# A nanobody against ClpS, one trial at a time

The starting design is a nanobody of 112 residues, modelled against a mostly helical face of ClpS, the ATP-dependent Clp protease adapter protein, from a cyanobacterium. All structures and all effects on binding come from a computer model and its scoring of the interface, not from experiment.

Target sequence: MSTQVINKPDTKSNTKRRHDPGYKVLLHNDSYNTMEYVVQVLMETVSLSEPQAVSVMMETHQTGVGLVTTCALEHAEFYCESLKSRGLTSTIEPAE

Starting design: EVQLVESGGGLVQAGGSLRLSCVASGIGAGLKLMAWYRQPPGNERDWVATIYQRTTLYADSVKGRFTVSRDNAKNTLYLQMNSLEPEDTATYYCWDMSRGIWGQGTLVTVSS

The predicted pose of the binder on its target:
Amino acid sequence: MSTQVINKPDTKSNTKRRHDPGYKVLLHNDSYNTMEYVVQVLMETVSLSEPQAVSVMMETHQTGVGLVTTCALEHAEFYCESLKSRGLTSTIEPAE
Amino acid sequence: EVQLVESGGGLVQAGGSLRLSCVASGIGAGLKLMAWYRQPPGNERDWVATIYQRTTLYADSVKGRFTVSRDNAKNTLYLQMNSLEPEDTATYYCWDMSRGIWGQGTLVTVSS
Repeated sequence: MSTQVINKPDTKSNTKRRHDPGYKVLLHNDSYNTMEYVVQVLMETVSLSEPQAVSVMMETHQTGVGLVTTCALEHAEFYCESLKSRGLTSTIEPAE
Repeated sequence: EVQLVESGGGLVQAGGSLRLSCVASGIGAGLKLMAWYRQPPGNERDWVATIYQRTTLYADSVKGRFTVSRDNAKNTLYLQMNSLEPEDTATYYCWDMSRGIWGQGTLVTVSS
């Protein structure tokens, strides 16, 4: 006798995915890249608006680290690698 | 050689206004990424405002009271300061962030 198991969607699992705080993409200060280049790369690579990119650049300069964006892990890894490929110093970390 | 010269500082009553100017010389390509900083007596330099292309950013302490602007034909950066308060007392510096050059500063004193 073969009994099919009825799979019910796990509502708790779906709720947890929607509450994922994600990962921070961080930009670190360096003395090699000009500040204008940093702004340009942020706009081109992460699609930040000009005000967003200037703000992140200023935060990075003033404090040593700027928050570029917070997003799902796969996107954060992509942005981080893309920023590094353009010569910037970037890391990711869990938002929480 | 590139030089930045600030002017327009002085003594002003609380609630008053001043307009600072920063004239750049020797800058063949013009003004680019520019900022205003201020150094209150006995303290470190604090960021005031940044201007880049169409973007302006302000420190929270001055937002709504100060306006940064520029005139590229005159290679001049401006800071319009309104509703001045005694805590705005400082030496104000312009900074060419693209070239890494500071001006010599202009003193603003706001009295009660």

Residues are numbered sequentially along each chain, not by an antibody scheme. Much of the interface involves the target's methionines. The binder's Leu33, in CDR1, rests on target Met35 and Met57, its Thr50, in CDR2, on Met58, and its Met97, in CDR3, on Met35 and Met58. Framework Trp47 meets target Met58 and Gln62, and CDR3 Trp95 touches target His61.

The target also presents glutamates. Its Glu36 is met by binder Lys32 and Ser98, and its Glu50 forms hydrogen bonds with binder Arg54 and Thr55. The binder's Tyr52 touches both acids, along with target Val39 and Val54, while binder Leu57 lies against target Val54 and Ser55.

Each trial makes one or two swaps in the working design, meaning the best binder so far.

## The methionine patch and the loop at target Glu50

Trial 1 swaps Leu33 to His, and predicted affinity is lower. Leucine offers a nonpolar surface to target Met35 and Met57. The histidine variant cannot be placed with confidence, so its contacts are unknown, but a polar ring is plausibly a poor partner for these greasy side chains. Leu33 stays.

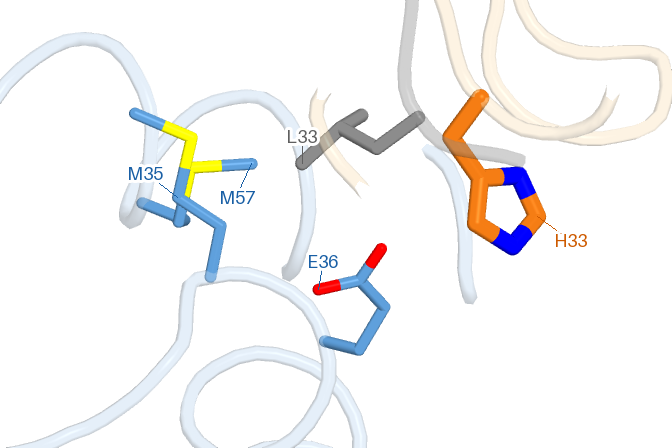
Leu33 to His beside target Met35, Glu36 and Met57, with the old side chain in gray, the new one in orange and target residues in blue. In every panel, a dashed line is a polar contact in that particular model; the text follows the consensus of the predictions, so the two can differ.

Trial 2 pairs Gln53 to Asn with Thr55 to Leu, and computed binding goes down sharply. Gln53 only grazes target Glu50. Thr55 does much more, making backbone and side-chain hydrogen bonds with Glu50 and fitting against target Pro51 and Val54. No reliable pose emerges, and the pair is dropped. Losing the threonine is the likelier cause, though the swaps are not separated.

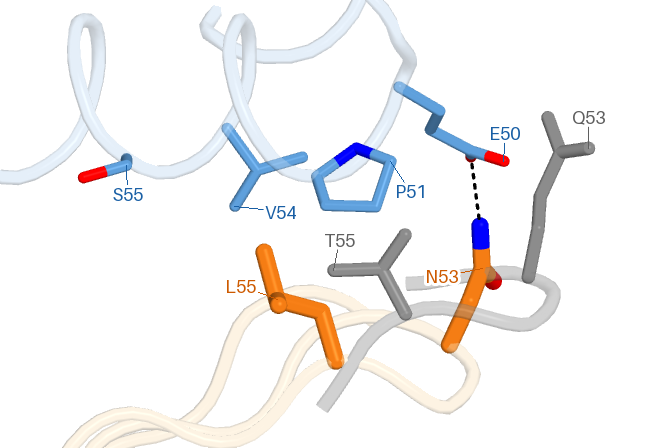
Thr55 to Leu and Gln53 to Asn, with target Glu50, Pro51, Val54 and Ser55.

In trial 3, Leu33 to Tyr with Arg54 to Lys is predicted to be strongly deleterious. Arg54 holds target Glu50 through a backbone hydrogen bond, which lysine could in principle keep. Suspicion therefore falls on the bulky tyrosine facing the target's methionines, although there is no trustworthy pose to check. Neither swap is kept.

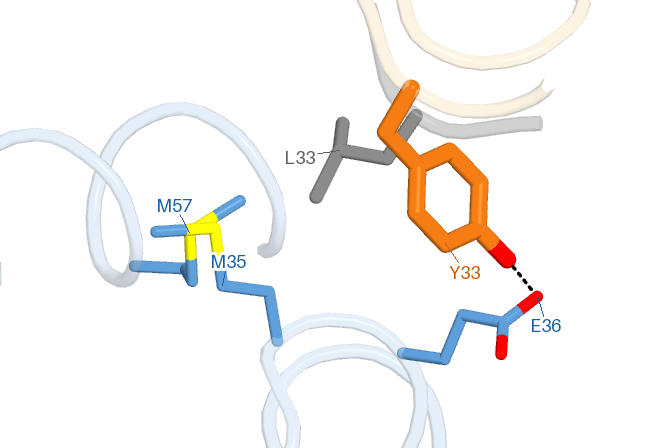
Leu33 to Tyr near target Met35, Glu36 and Met57.

Trial 4 combines Thr55 to Tyr with Ser98 to Ala, and the variant is far inferior by the score. Both original residues use a small hydroxyl side chain to bond with a target acid, Thr55 with Glu50 and Ser98 with Glu36. Alanine has no hydroxyl, and tyrosine carries its own much farther out. With the pose uncertain, either could be responsible, and the starting design stands.

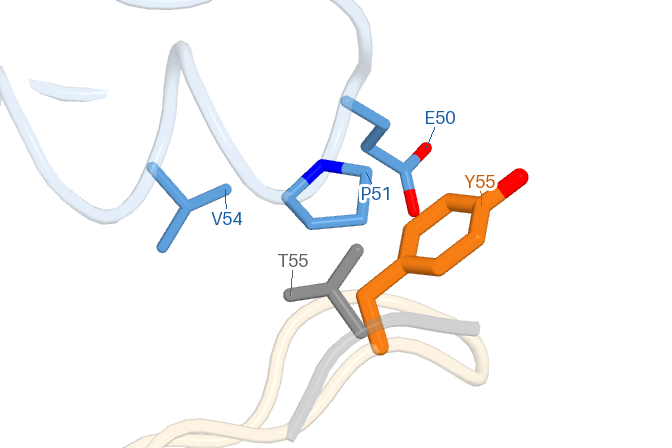
Thr55 to Tyr, laid onto the earlier design's pose, with target Glu50, Pro51 and Val54.

## Target Glu36 and the surface around target Val54

Trial 5 swaps Lys32 to Arg and Ser98 to Thr, and predicted affinity is higher. Where Lys32 simply lies against target Glu36, Arg32 also forms a salt bridge with it, and Thr98 preserves serine's hydrogen bond to the same acid. Better charge pairing is a reasonable explanation, but the credit belongs to the pair. Both swaps enter the working design.

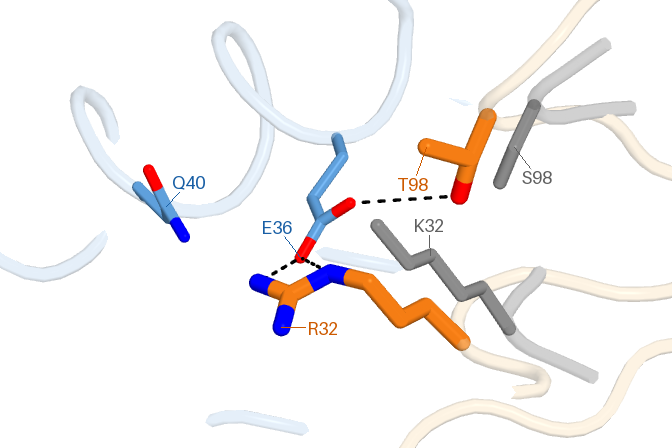
Lys32 to Arg and Ser98 to Thr, with target Glu36 and Gln40.

Trial 6, Arg32 to Lys with Leu57 to Ile, is predicted to be neutral. This time lysine also makes the salt bridge to target Glu36, so that contact does not require arginine. Ile57 keeps target Val54 and Ser55 and reaches Met58. Meanwhile Glu36 gains a contact with binder Leu33 but loses a hydrogen bond that binder Tyr52 makes in the working design. These shifts may offset each other, and Arg32 and Leu57 remain.

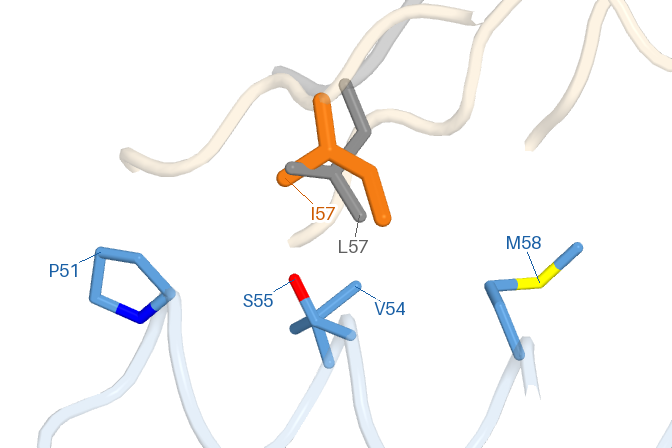
Leu57 to Ile against target Pro51, Val54, Ser55 and Met58.

Trial 7 changes Arg54 to Met, and computed binding is about the same. The backbone hydrogen bond with target Glu50 survives. Since the positive charge can go at no evident cost, this position seems to contribute mainly through its main chain, even with an acid nearby. The working design is unchanged.

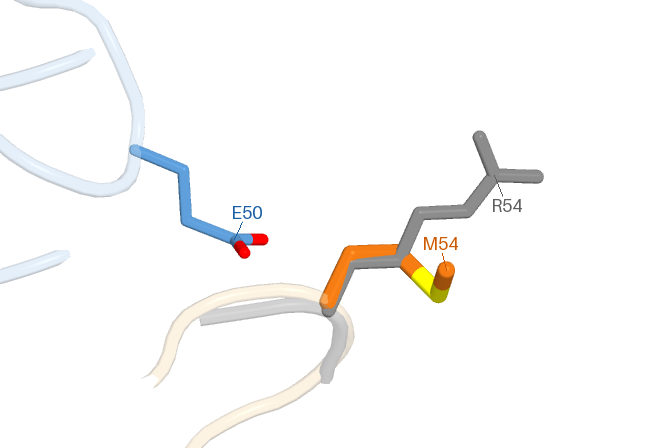
Arg54 to Met next to target Glu50.

With Tyr52 to Met and Leu57 to Ser in trial 8, predicted affinity is much lower. Tyr52 donates a hydrogen bond to target Glu36 and covers Val39, Glu50 and Val54, while Leu57 also shields target Val54. Methionine lacks the ring and hydroxyl, and serine offers little nonpolar surface, so both swaps could weaken this area. The model settles on no dependable pose, and both are discarded.

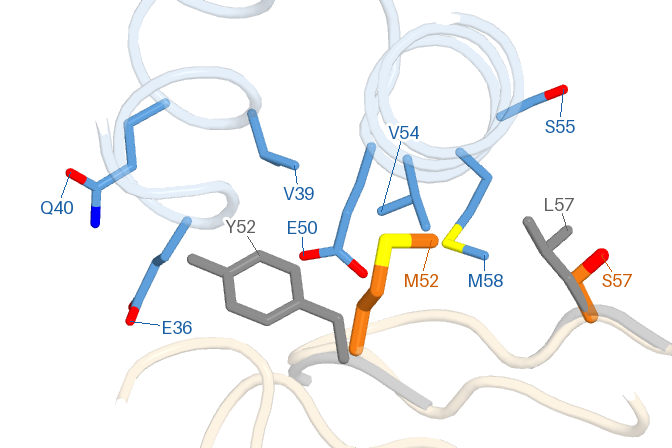
Tyr52 to Met and Leu57 to Ser, laid onto the earlier design's pose, with target residues including Glu36, Val39, Glu50 and Val54.

Trial 9 swaps Arg32 to Tyr, and the result is inferior by the score. The salt bridge gives way to a glancing contact with target Glu36, and binder Thr98 loses its hydrogen bond to that acid too. Taken with the lysine variant, this suggests that position 32 is best served by a flexible, positively charged side chain. Arginine is retained.

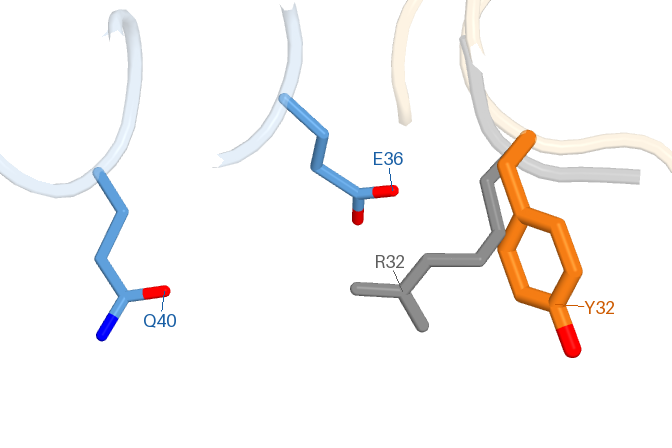
Arg32 to Tyr beside target Glu36 and Gln40.

## The CDR2 threonines and the region of target Met35

In trial 10, Arg32 to Tyr comes with Thr55 to Ser, and computed binding goes down steeply. The variant has no convincing pose and is set aside. Because the tyrosine alone costs less, the serine appears to add harm of its own. Serine keeps a hydroxyl for target Glu50 but lacks threonine's methyl group, which may fill space by target Pro51 and Val54 or help aim the hydroxyl.

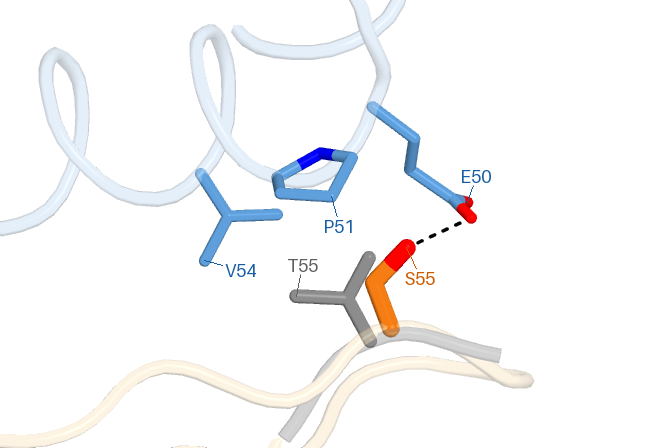
Thr55 to Ser with target Glu50, Pro51 and Val54.

Trial 11, Leu33 to Val, is predicted to be strongly deleterious. Valine is nonpolar like leucine, but it is shorter and branches closer to the backbone, so it may fail to reach target Met35 and Met57. The uncertain pose cannot confirm this. Hydrophobicity alone seems insufficient here, and leucine stays.

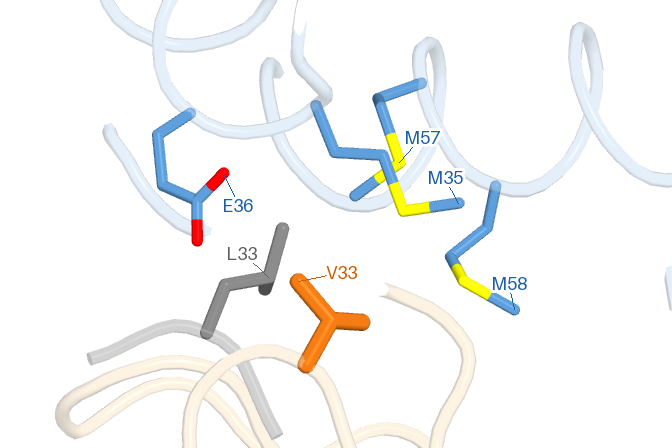
Leu33 to Val among target Met35, Glu36, Met57 and Met58.

Trial 12 makes the swaps Thr50 to Ala and Thr55 to Val, and predicted affinity is far lower. Valine has nearly threonine's shape but cannot offer a side-chain hydrogen bond to target Glu50. Alanine at binder position 50 has less surface to lay on target Met58. The complex is not modelled confidently, the two effects cannot be told apart, and both threonines remain.

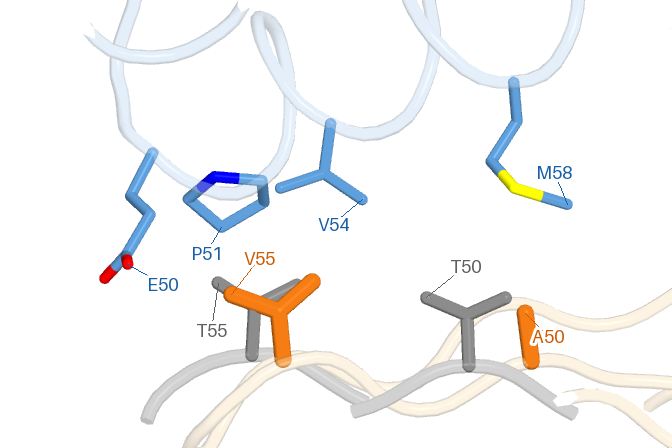
Thr55 to Val and Thr50 to Ala, with target Glu50, Pro51, Val54 and Met58.

Trial 13 pairs Arg54 to His with Thr98 to Asp, and computed binding goes up by a large margin. His54 keeps the backbone hydrogen bond with target Glu50. The contacts change at position 98: in place of threonine's hydrogen bond to target Glu36, aspartate nestles against target Thr34 and Met35 and bonds to the backbone of Met35 and Glu36.

This puts a negative charge close to Glu36, which would ordinarily be unfavorable. However, the target passes from loop into helix here, and the first turn of a helix has free backbone NH groups that suit a carboxylate. Such capping may outweigh the repulsion. The contacts point toward Asp98, but a contribution from His54 cannot be excluded. Both are carried forward.

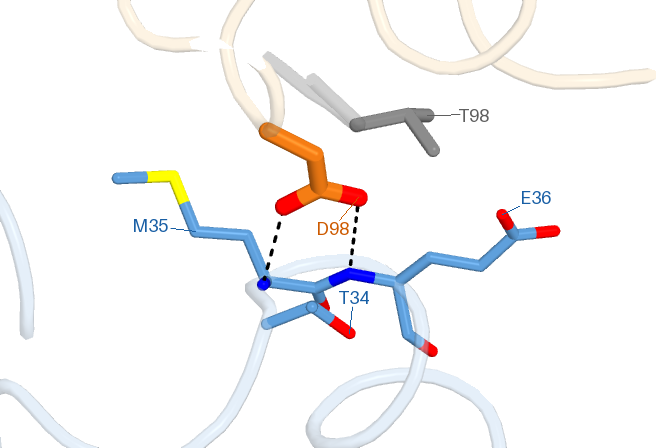
Thr98 to Asp at target Thr34, Met35 and Glu36.

Trial 14 swaps Leu33 to Gly and Asp98 to Ser, giving a variant far inferior by the score. Glycine makes no lasting contact where leucine touches target Met35 and Met57. Serine bonds to target Glu36 but lacks aspartate's hold on the backbone. In addition, binder Tyr52 loses its hydrogen bond to Glu36, and binder Gln53 comes away from target Glu50. Both swaps uncover target Met35, which may explain the size of the loss, and neither is adopted.

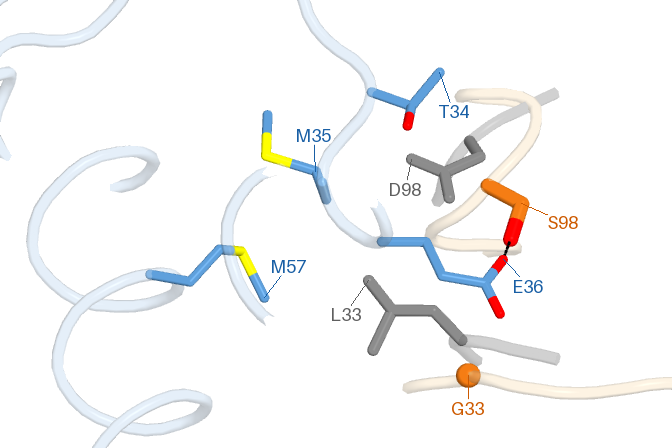
Asp98 to Ser and Leu33 to Gly, with target Thr34, Met35, Glu36 and Met57.

## The binder's aromatic residues and the flanks of CDR2

In trial 15, Tyr52 to Ser leaves predicted affinity much lower. In the working design, the tyrosine bonds to target Glu36 and Gln40 and lies across Val39, Glu50 and Val54. The serine variant cannot be positioned reliably. Serine has a hydroxyl too, but it is presumably too short to reach those partners or cover the valines, and Tyr52 stays.

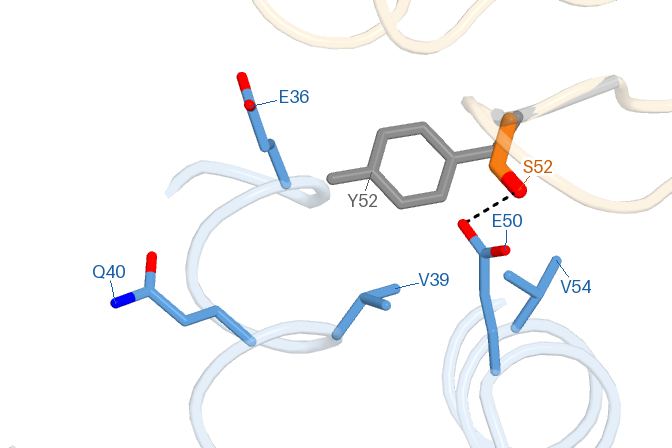
Tyr52 to Ser with target Glu36, Val39, Gln40, Glu50 and Val54.

Trial 16 changes Trp95 to Thr, which is predicted to be beneficial. Tryptophan touches target Met35 and His61, whereas threonine has no consistent contact with the target. Elsewhere, binder Leu57 gains target Met58, while binder Tyr52 and Met97 lose touch with target Glu50 and Met57, respectively. These contacts do not explain the gain, though removing a large ring may let the surfaces settle differently. Thr95 joins the working design.

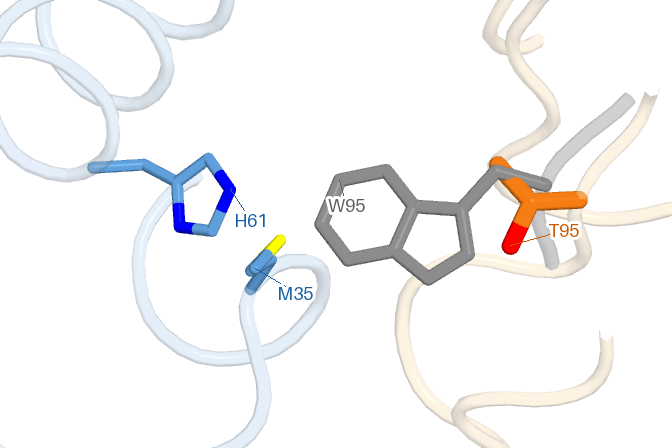
Trp95 to Thr near target Met35 and His61.

Trial 17 swaps Tyr52 to Arg, and computed binding goes down. Arginine forms salt bridges with both target Glu36 and Glu50 and still touches Val39 and Val54. Yet binder Arg32 loses its own bridge to Glu36, and binder His54 and Thr55 lose their backbone hydrogen bonds with Glu50. The new residue seems to compete for acids that already have partners. Tyrosine is kept.

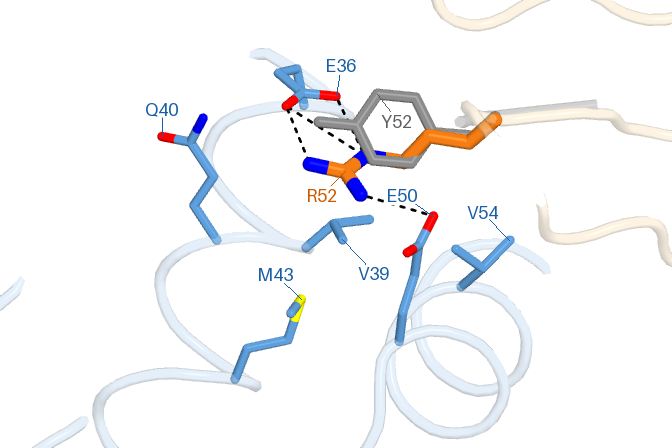
Tyr52 to Arg among target Glu36, Val39, Gln40, Met43, Glu50 and Val54.

Trial 18, Gln53 to Arg, is roughly level with the working design by the score. Either side chain leans on target Glu50, and arginine forms no salt bridge with it. As at binder position 54, a positive charge near this acid brings no apparent advantage. Gln53 remains.

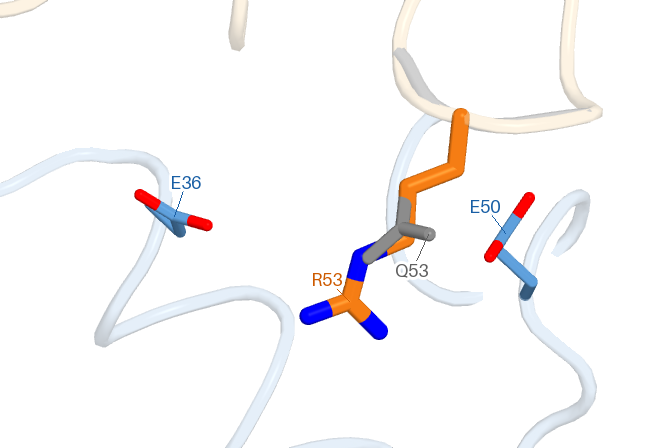
Gln53 to Arg with target Glu36 and Glu50.

Trial 19 combines Thr50 to Ala with Leu57 to Val, and predicted affinity is much lower. Ala50 still touches target Met58, but Val57 keeps only target Val54, giving up Ser55 and Met58. Shortening both side chains probably thins the packing around Met58. Neither swap is tried alone, so their shares of the loss are unknown, and neither is kept.

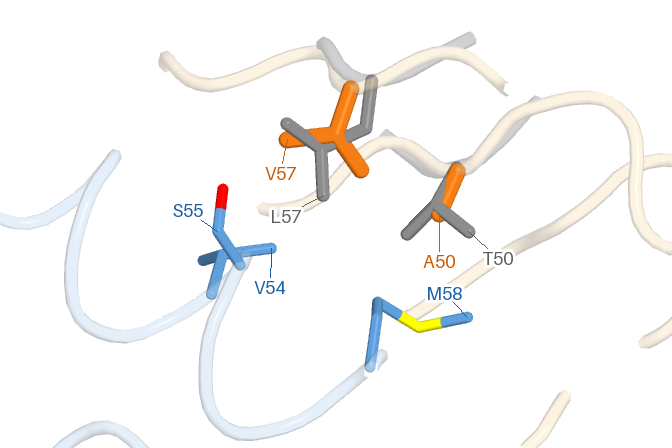
Leu57 to Val and Thr50 to Ala, with target Val54, Ser55 and Met58.

## The whole interface

The best design overall is the one made in trial 16. It differs from the start by Lys32 to Arg, Arg54 to His, Trp95 to Thr and Ser98 to Asp, the last by way of threonine. Its predicted affinity is far higher than the starting design's, and its interface is modelled with confidence.

Final design: EVQLVESGGGLVQAGGSLRLSCVASGIGAGLRLMAWYRQPPGNERDWVATIYQHTTLYADSVKGRFTVSRDNAKNTLYLQMNSLEPEDTATYYCTDMDRGIWGQGTLVTVSS

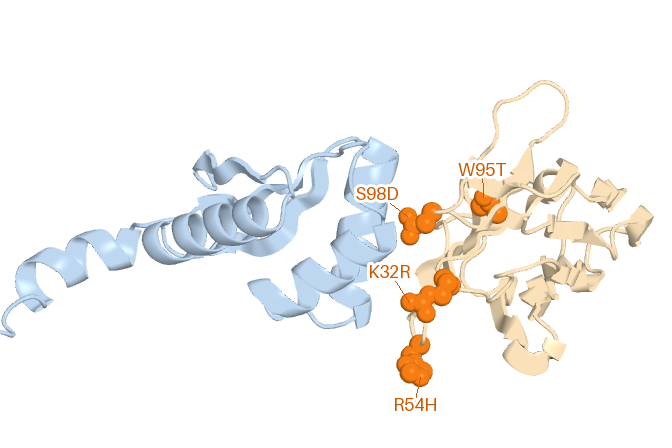
The final complex, with ClpS in pale blue, the nanobody in pale orange and the side chains that differ from the start as orange spheres.

On the nonpolar parts of this ClpS face, the predictions favor side chains of well-matched size. Binder position 33 prefers leucine against target Met35 and Met57. The binder's Trp47, Thr50, Leu57 and Met97 surround target Met58, with isoleucine apparently tolerated at 57 and positions 47 and 97 untested. Tyrosine at 52 covers the target's valines while bonding to Glu36. At binder position 95, a small threonine is favored over tryptophan despite making no stable contact.

On the polar parts, the predictions favor a positive residue at binder position 32 for target Glu36, and threonine at 55 for target Glu50 and its neighbors. They also favor aspartate at 98, introduced together with His54, facing the backbone of target Met35 and Glu36. Binder positions 53 and 54 appear more permissive. The changes to avoid are shrinking Leu33 or giving it a ring, replacing Tyr52 or Thr55, trimming positions 50 and 57 together, and adding a charge that draws the target's glutamates away from their existing partners.